Designing a nanobody against RecR

The target is the bacterial recombination protein RecR: MMLPDPIQNAIEALSDLPGIGKRSAERLVFTLLKNETGLSKKIGENLLDLKEQIHRCCVCGNYCESTQTQCPICQNHHRESHIICVVESPLDVIAIEKTHEYRGQYHVLHGVLSPMNRVHIEDLNIKSLFERLNDDITEIILATSGTTESEATALYLHEQLSQKFAGNVSRLSRGIPSGGDLDFLDTGTLTRALLDRRSV

The starting nanobody (VHH) is: QVQLVESGGGLVQAGGSLRLSCAASRSTTTFIAMGWYRQAPGKQRELVADINIAGYTNYADSVKGRFTIARDNAKNTAYLQMNSLKPEDTAVYYCNALKGPNPGNPLWGQGTQVTVSS

Predicted structure:
């Protein structure tokens, strides 16, 4: 393809993002070039300093402003301090918070065990989880996803917690999404729902 | 009752180095995180660096490459090595620490003055 280098470089940069293919990146770049409202500049300015303005919370690993040691959730004294919900990423914190049904604390692992991608125990925010545990913590919720790697991560954590934690360890239940047809579900989702079926 | 004691501040010429220490007044406390903030006259207190018990570190962009935070978990002590000091690094430096799994209220030291002359 014979594109000017600046266009080609922008396409390649965007296509490095997960979930953005080359065709999608092409459409985005040409949309930005056609736009006359300054969208390209706004996006560029907000992204340039993003990594300097955001740190990981020293307590839980959630994203917070780089001026703070703790994220807003860890600073909030009204939250229930004896329960920790373990999640894989900061996006999971946002998803659970949107339910408005959880009032405890979080711990963010920043990944899953993945030998294929060379992600090992020491690459995850696991050691600080165990250093947070004391007699005041009574429950750990493992809120991992349903992938094979997420299940392996949850099994590892459960085994380690069984040795080091006297409180209750639980996992999120799995279910079929509301309003969906069974024949459009992927095989893994339907398999898990069948395996986790409950008496009525 | 645990107090944080800072040491190592003082007057230094631009380009010089200082090493700050922050130790607990009693040896029995384990801190999940320790850090350094600074406050120049007329400015808000800003985070300089922090380090959690697992060794994960954060740095303010203005000090990256020049400052290094470390901790000795056995001694409950945090250190801030400050190299290539500039006049704009002049401030009162405060140590803080977070205790326990619900740290909400950090412990603060009294502060130590760092003055960098041009």
């Amino acid at each position: 393809m014979m594109l000017p280098d600046p266009i080609q470089n922008a396409i390649e940069a965007l296509s490095d993002l997960p979930g953005i293919g080359k065709r999608s990146a092409e459409r985005l770049v040409f949309t930005l070039l056609k736009n006359e409202t300054g969208l390209s500049k706004k996006i560029g300015e907000n992204l340039l300093d993003l990594k300097e303005q955001i740190h990981r919370c020293c307590v839980c690993g959630n994203y917070c402003e780089s001026t703070q040691t703790q994220c807003p959730i860890c600073q909030n004294h009204h939250r229930e301090s004896h329960i920790i919900c373990v999640v894989e990423s900061p996006l999971d914190v946002i998803a659970i918070e949107k339910t408005h049904e959880y009032r405890g604390q979080y711990h963010v692992l920043h990944g899953v065990l993945s030998p294929m991608n060379r992600v090992h125990i020491e690459d995850l925010n696991i050691k600080s989880l165990f250093e947070r545990l004391n007699d005041d913590i009574t429950e750990i919720i493992l809120a991992t996803s349903g992938t094979t790697e997420s299940e392996a991560t949850a099994l590892y954590l459960h085994e380690q917690l069984s040795q080091k934690f006297a409180g209750n360890v639980s996992r999120l239940s799995r279910g079929i999404p509301s309003g969906g047809d069974l024949d459009f579900l992927d095989t893994g989702t339907l398999t898990r729902a069948l395996l986790d079926r409950r008496s009525v | 009752q645990v107090q944080l004691v800072e040491s190592g501040g003082g007057l230094v010429q631009a380009g010089g180095s200082l090493r700050l220490s922050c130790a607990a007044s009693r040896s029995t406390t384990t801190f999940i995180a320790m850090g350094w903030y600074r406050q120049a006259p007329g400015k808000q207190r800003e985070l300089v660096a922090d380090i959690n018990i697992a060794g994960y570190t954060n740095y303010a962009d203005s000090v990256k490459g020049r400052f290094t935070i470390a901790r000795d978990n056995a001694k409950n002590t945090a250190y801030l090595q400050m190299n290539s000091l500039k006049p704009e690094d002049t401030a009162v430096y405060y140590c803080n620490a977070l205790k326990g799994p619900n740290p909400g209220n950090p412990l603060w030291g009294q502060g130590t003055q760092v003055t960098v002359s041009s």

Numbering runs sequentially along each chain, not by an antibody scheme. The site on RecR includes strand residues His55 and Arg56, loop residues Cys58, Val59 and Thr67 to Gln70, a patch around His77, and a helix bearing Lys127, Ser128, Glu131 and Arg132, with the loop that follows it. The nanobody's CDR2 spans the strand, Cys58 and the helix, CDR1 meets Cys58 and Arg132, CDR3 lies across the loops, and the framework reaches Thr67 and Thr69.

All structures and effects on binding here are computed by a structure prediction model, and none is measured. Each variant is built on the parent sequence, meaning the best design so far, and compared with it.

1. The nanobody's Ala54 in CDR2 rests against RecR's Lys127 and Ser128, and its Asn105 in CDR3 hydrogen-bonds to RecR's His77. What does A54L+N105D do? Computed binding goes down sharply, and the variant is dropped. The model cannot place it reliably, so there are no new contacts to read. Leucine may be too large to sit against the helix, though the new negative charge could also matter.

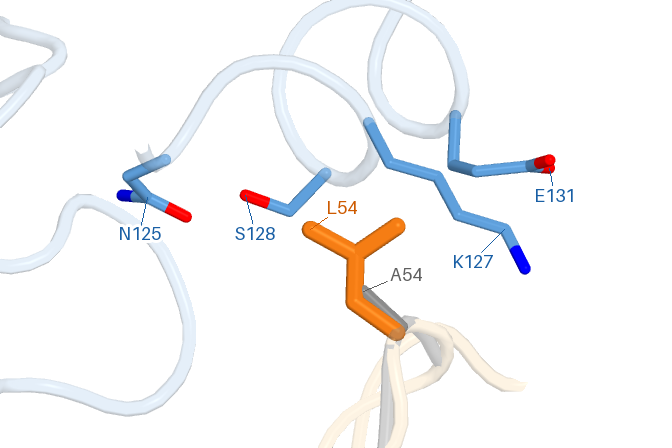
A54L laid onto the parent's pose near RecR's Lys127, Ser128 and Glu131, with the old side chain gray, the new one orange and target residues blue. Only one of the repeated predictions is pictured each time, with dashes for its possible hydrogen bonds; the text goes by what most predictions agree on, which may be fewer bonds.

2. Ile32 in CDR1 lies against RecR's Arg132, on the helix that the nanobody's Ala54 also touches. How does I32L+A54G fare? It scores level with the parent sequence, which stays. Leu32 keeps the arginine contact, while Gly54 only grazes the helix. The nanobody's Ile53 reaches RecR's Ser128 and its Tyr56 hydrogen-bonds to RecR's Arg56, but CDR3 loses packing on RecR's Ser81 and Ile137. Gains and losses may cancel.

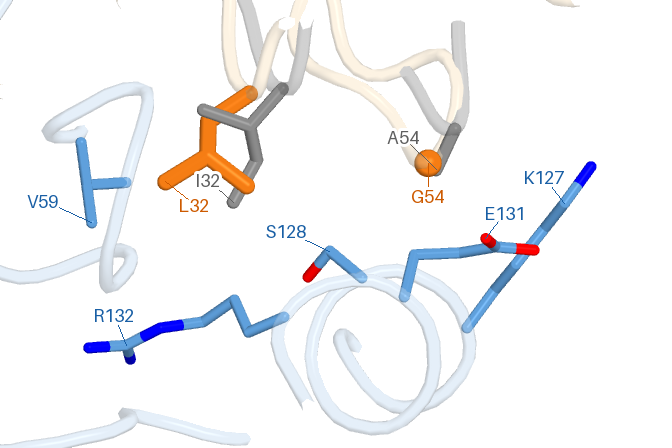
I32L+A54G beside RecR's Lys127, Ser128 and Arg132.

3. What follows from Y56W+N105S, given that Tyr56 in CDR2 leans on RecR's Arg56 and the nanobody's Asn105 bonds to RecR's His77? Predicted binding is essentially unchanged, and neither mutation is kept. Trp56 extends to RecR's Leu124 and Asn125 as well as Arg56, while Ser105 hardly reaches the histidine. The broader ring may offset the lost hydrogen bond, or both changes may matter little.

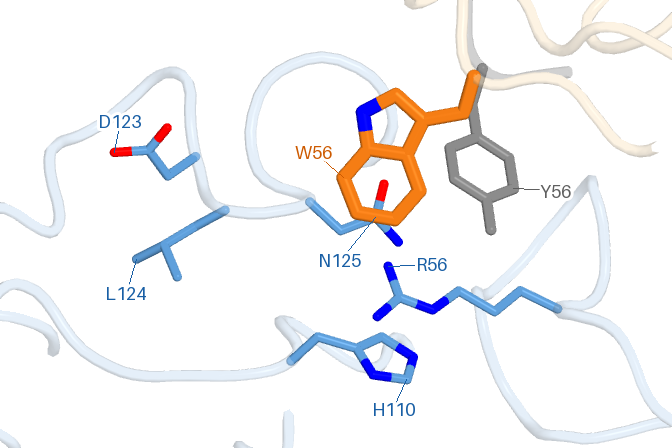
Y56W with RecR's Arg56, Leu124 and Asn125.

4. Leu98 in CDR3 contacts RecR's Gln70, and the nanobody's Ala54 faces RecR's Lys127 and Ser128. Where does A54L+L98Y land? It scores far below the parent sequence and is discarded. No dependable complex emerges. Both mutations add bulk where the surfaces already meet, so either could cause crowding.

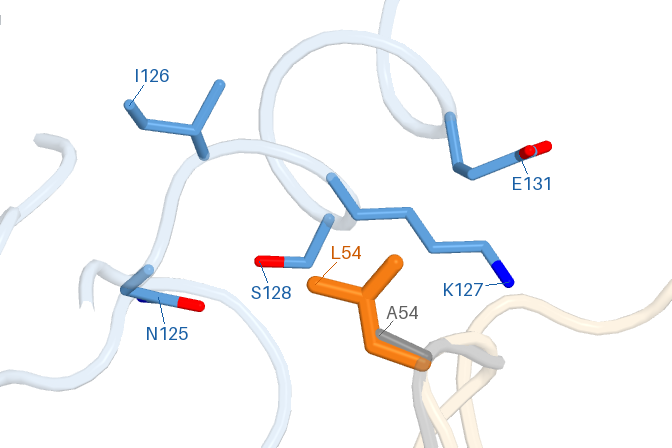
A54L overlaid on the parent's pose, beside RecR's Asn125 to Ser128 and Glu131.

5. In CDR2, Asn52 sits against RecR's Cys58, and the backbone of Tyr59 hydrogen-bonds to RecR's His55. What is the effect of N52S+Y59H? The calculation strongly disfavors it and finds no convincing binding mode, so the parent sequence stands. Histidine could in principle keep a backbone bond, whereas serine may be too short to fit against the cysteine, but the two effects are not separated.

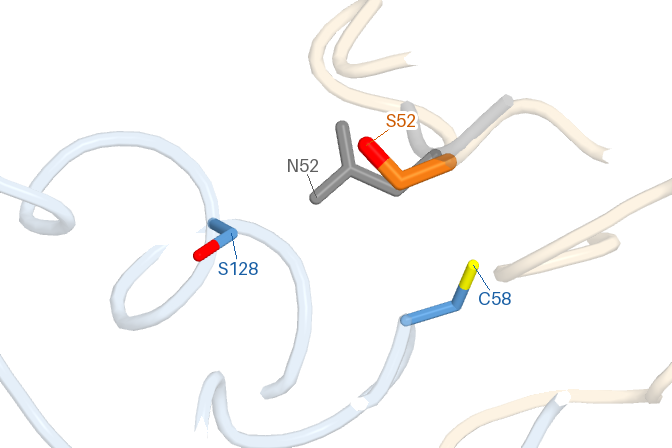
N52S near RecR's Cys58 and Ser128.

6. In CDR3, Gly100 has no consistent target contact, and Asn105 bonds to RecR's His77. How does G100R+N105S compare? It is predicted to bind better and becomes the parent sequence. Arg100 hydrogen-bonds to the backbone of RecR's Glu131 and Leu133 and lies along Arg132. Ser105 only brushes the histidine, and the nanobody's Pro103 gains a backbone bond to RecR's Gln70. Arginine's long reach and hydrogen-bond donors plausibly suit the carbonyls exposed where a helix ends, although it is not tested alone.

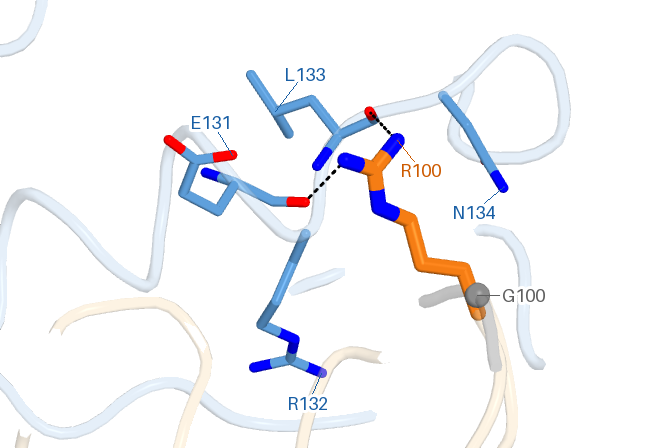
G100R beside RecR's Glu131, Arg132, Leu133 and Asn134.

7. The nanobody's Ala33 touches RecR's Cys58, and its Tyr56 touches RecR's Arg56. What happens with A33P+Y56F? The variant is far inferior by the score, cannot be docked with confidence, and is set aside. Proline removes a backbone NH and may distort the end of CDR1. Losing the tyrosine hydroxyl is chemically milder, but this pair alone cannot assign blame.

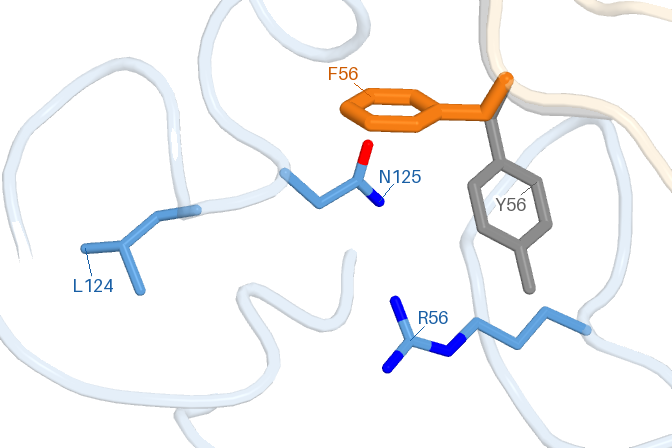
Y56F superimposed on the parent's pose, near RecR's Arg56, Leu124 and Asn125.

8. Asp50 in CDR2 meets RecR's Cys58 and Thr69, while the nanobody's Arg100 bonds to the backbone at the helix end. What does D50I+R100Y bring? Computed binding goes down, so the parent sequence is retained. Ile50 keeps the same neighbours and Tyr100 still touches RecR's Arg132, but the backbone bonds vanish, as does a bond from the nanobody's Tyr37 to RecR's Thr69. Either polar loss could explain the decline.

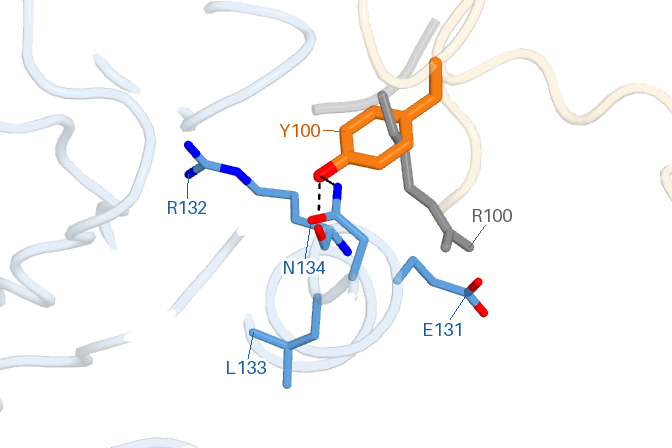
R100Y with RecR's Glu131 to Asn134.

9. The nanobody's Ile51 only skims RecR's Cys58, and its Pro101 rests on RecR's Asp136. How does I51V+P101N score? It comes out about even and is not carried forward. Val51 stays marginal, Asn101 makes only glancing contact with RecR's Asn134 and Asp136, and the nanobody's Pro103 leaves RecR's Val59. The two mutated positions seem to tolerate some change.

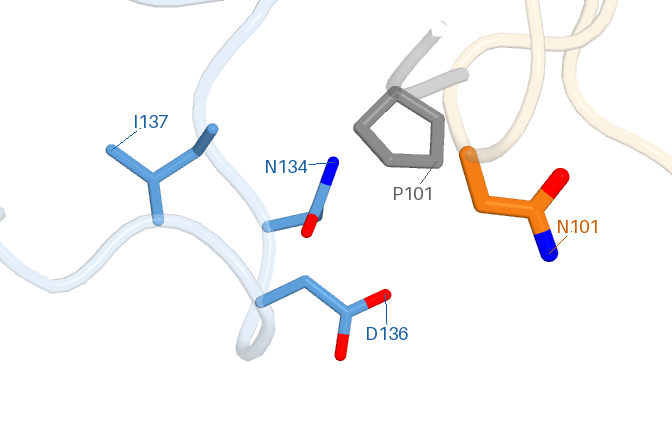
P101N near RecR's Asn134, Asp136 and Ile137.

10. In CDR3, Leu98 fits against RecR's Thr69 and Gln70, and Gly104 lightly touches RecR's Gln70 and His77. What comes of L98W+G104A? It is predicted to bind much worse and is rejected. No reliable placement is found. As in variant 4, an aromatic ring replaces Leu98, which suggests limited room there, though both variants carry a second mutation.

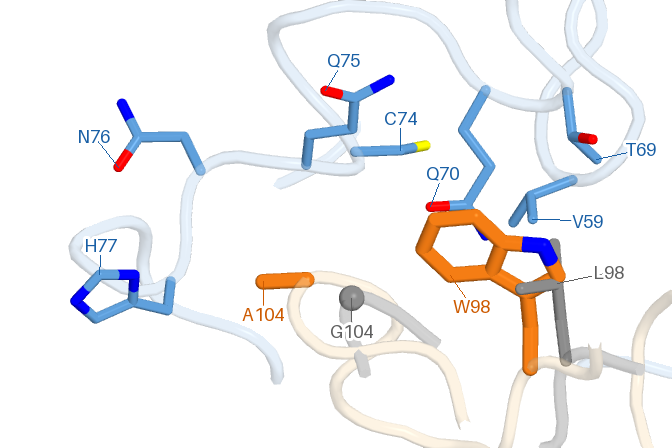
L98W+G104A among RecR's Thr69, Gln70, Gln75 and His77.

11. The nanobody's Ile32 still contacts RecR's Arg132, and its Ala54 RecR's Lys127 and Ser128. What does I32L+A54G do in the present parent sequence? The calculation disfavors it, and it is dropped. The local changes resemble those of variant 2, but now the nanobody's Leu47 loses RecR's Thr67 and its Pro103 loses RecR's Val59. The same pair may seat the nanobody differently once CDR3 has changed.

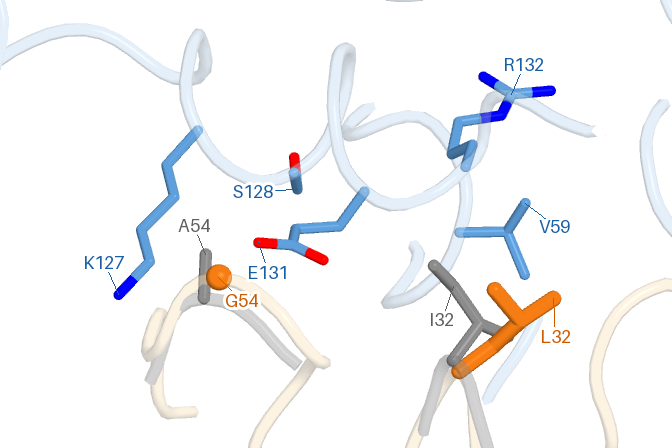
I32L+A54G with RecR's Val59, Lys127, Ser128 and Arg132.

12. How does D50E+G104S perform, when the nanobody's Asp50 abuts RecR's Cys58 and Thr69 and its Gly104 grazes RecR's Gln70 and His77? It scores far below the parent sequence, which remains, and yields no trustworthy complex. Glutamate keeps the charge but may be too long for this central spot. A contribution from serine cannot be excluded.

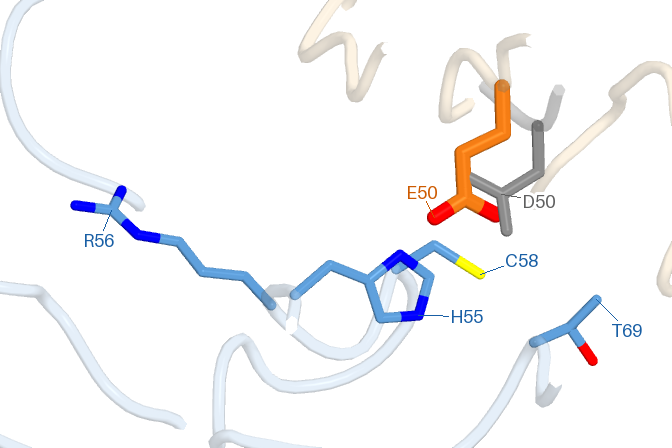
D50E near RecR's His55, Arg56, Cys58 and Thr69.

13. The nanobody's Ile32 and Tyr56 lie against RecR's Arg132 and Arg56, respectively. What results from I32L+Y56F? Computed binding goes up, making this the parent sequence. Both new residues keep those partners, while the nanobody's Asp50 gains a hydrogen bond to RecR's Thr69 and its Pro101 regains RecR's Asn134. A ring without a hydroxyl appears sufficient against Arg56, but contacts at the mutated positions do not explain the gain.

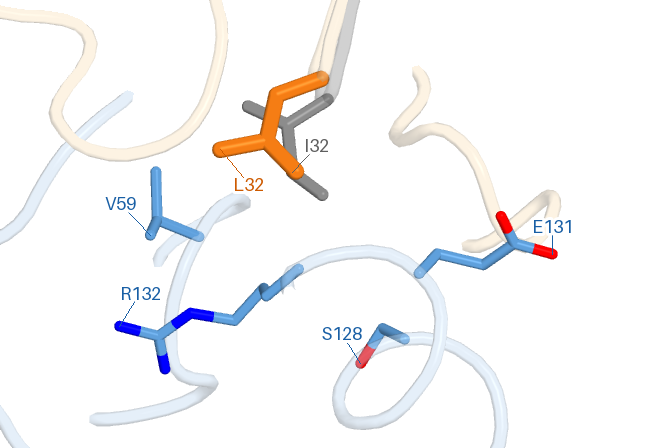
I32L beside RecR's Val59, Glu131 and Arg132.

14. The nanobody's Asn52 touches RecR's Cys58 and hydrogen-bonds to its backbone, while Ser105 in CDR3 just reaches RecR's His77. Where does N52R+S105T rank? It is much inferior by the score and is discarded, with the model unsure how it would bind. Together with variant 5, this suggests that position 52 needs asparagine's particular length and amide group, though neither variant isolates it.

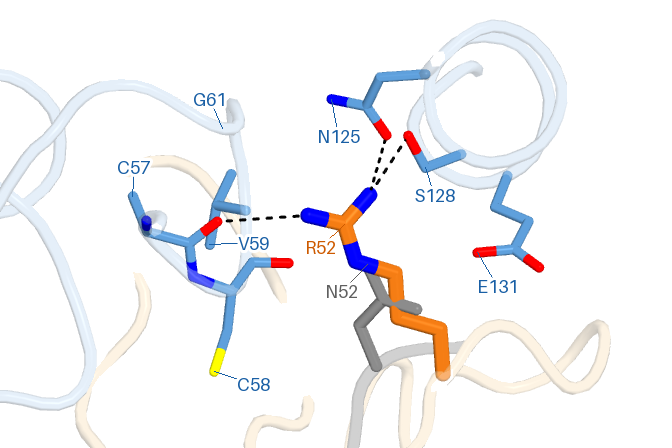
N52R among RecR's Cys58, Val59, Ser128 and Glu131.

15. The nanobody's Leu32 rests on RecR's Arg132, and its Gly104 scarcely meets RecR's Gln70 and His77. What does L32I+G104A do? It is superior by the score and is kept. The restored Ile32 touches RecR's Val59 as well as Arg132, Ala104 settles against RecR's Gln75 and His77, and the nanobody's Ser105 now hydrogen-bonds to that histidine. The added methyl may fill a gap and steady CDR3, though the return to isoleucine may also contribute.

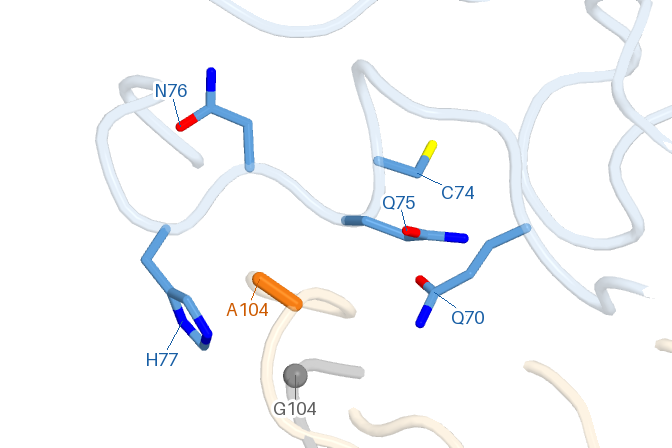
G104A with RecR's Gln70, Gln75 and His77.

The best design overall is variant 15, which carries Y56F+G100R+G104A+N105S and is predicted to bind far better than the start, with a confidently modelled interface: QVQLVESGGGLVQAGGSLRLSCAASRSTTTFIAMGWYRQAPGKQRELVADINIAGFTNYADSVKGRFTIARDNAKNTAYLQMNSLKPEDTAVYYCNALKRPNPASPLWGQGTQVTVSS

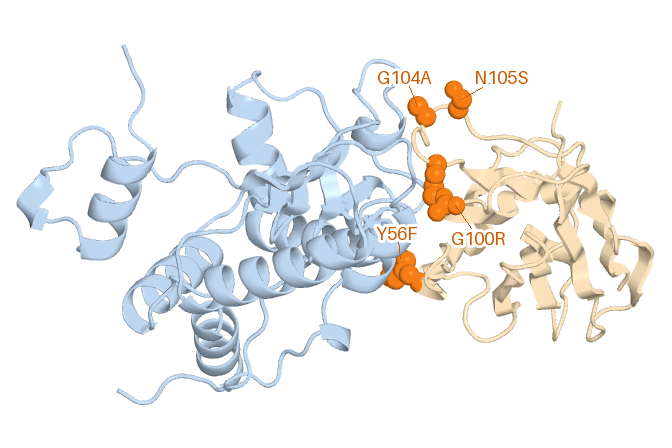
The final complex, with RecR pale blue, the nanobody pale orange and the side chains that differ from the start as orange spheres.

At the centre of this site, the predictions favor a binder with compact residues around RecR's Cys58: Ala33, Asp50 and the backbone-bonding Asn52. They favor a small Ala54 against the helix, an aliphatic residue at 32 against RecR's Arg132, and an aromatic ring at 56 against RecR's Arg56. The nanobody's Tyr37 and Asn58 supply hydrogen bonds but are never varied. In CDR3, the preferred combination has Leu98 on RecR's Gln70, Arg100 donating hydrogen bonds to the helix end, and small Ala104 and Ser105 beside RecR's His77.

The predictions argue against extra bulk at nanobody positions 54 and 98, lengthening Asp50, replacing Asn52, placing proline at 33, and giving up the backbone bonds of Arg100. Each of these warnings is inferred from paired mutations. Overall, the calculations favor preserving the close fit at the centre while adding contacts through CDR3.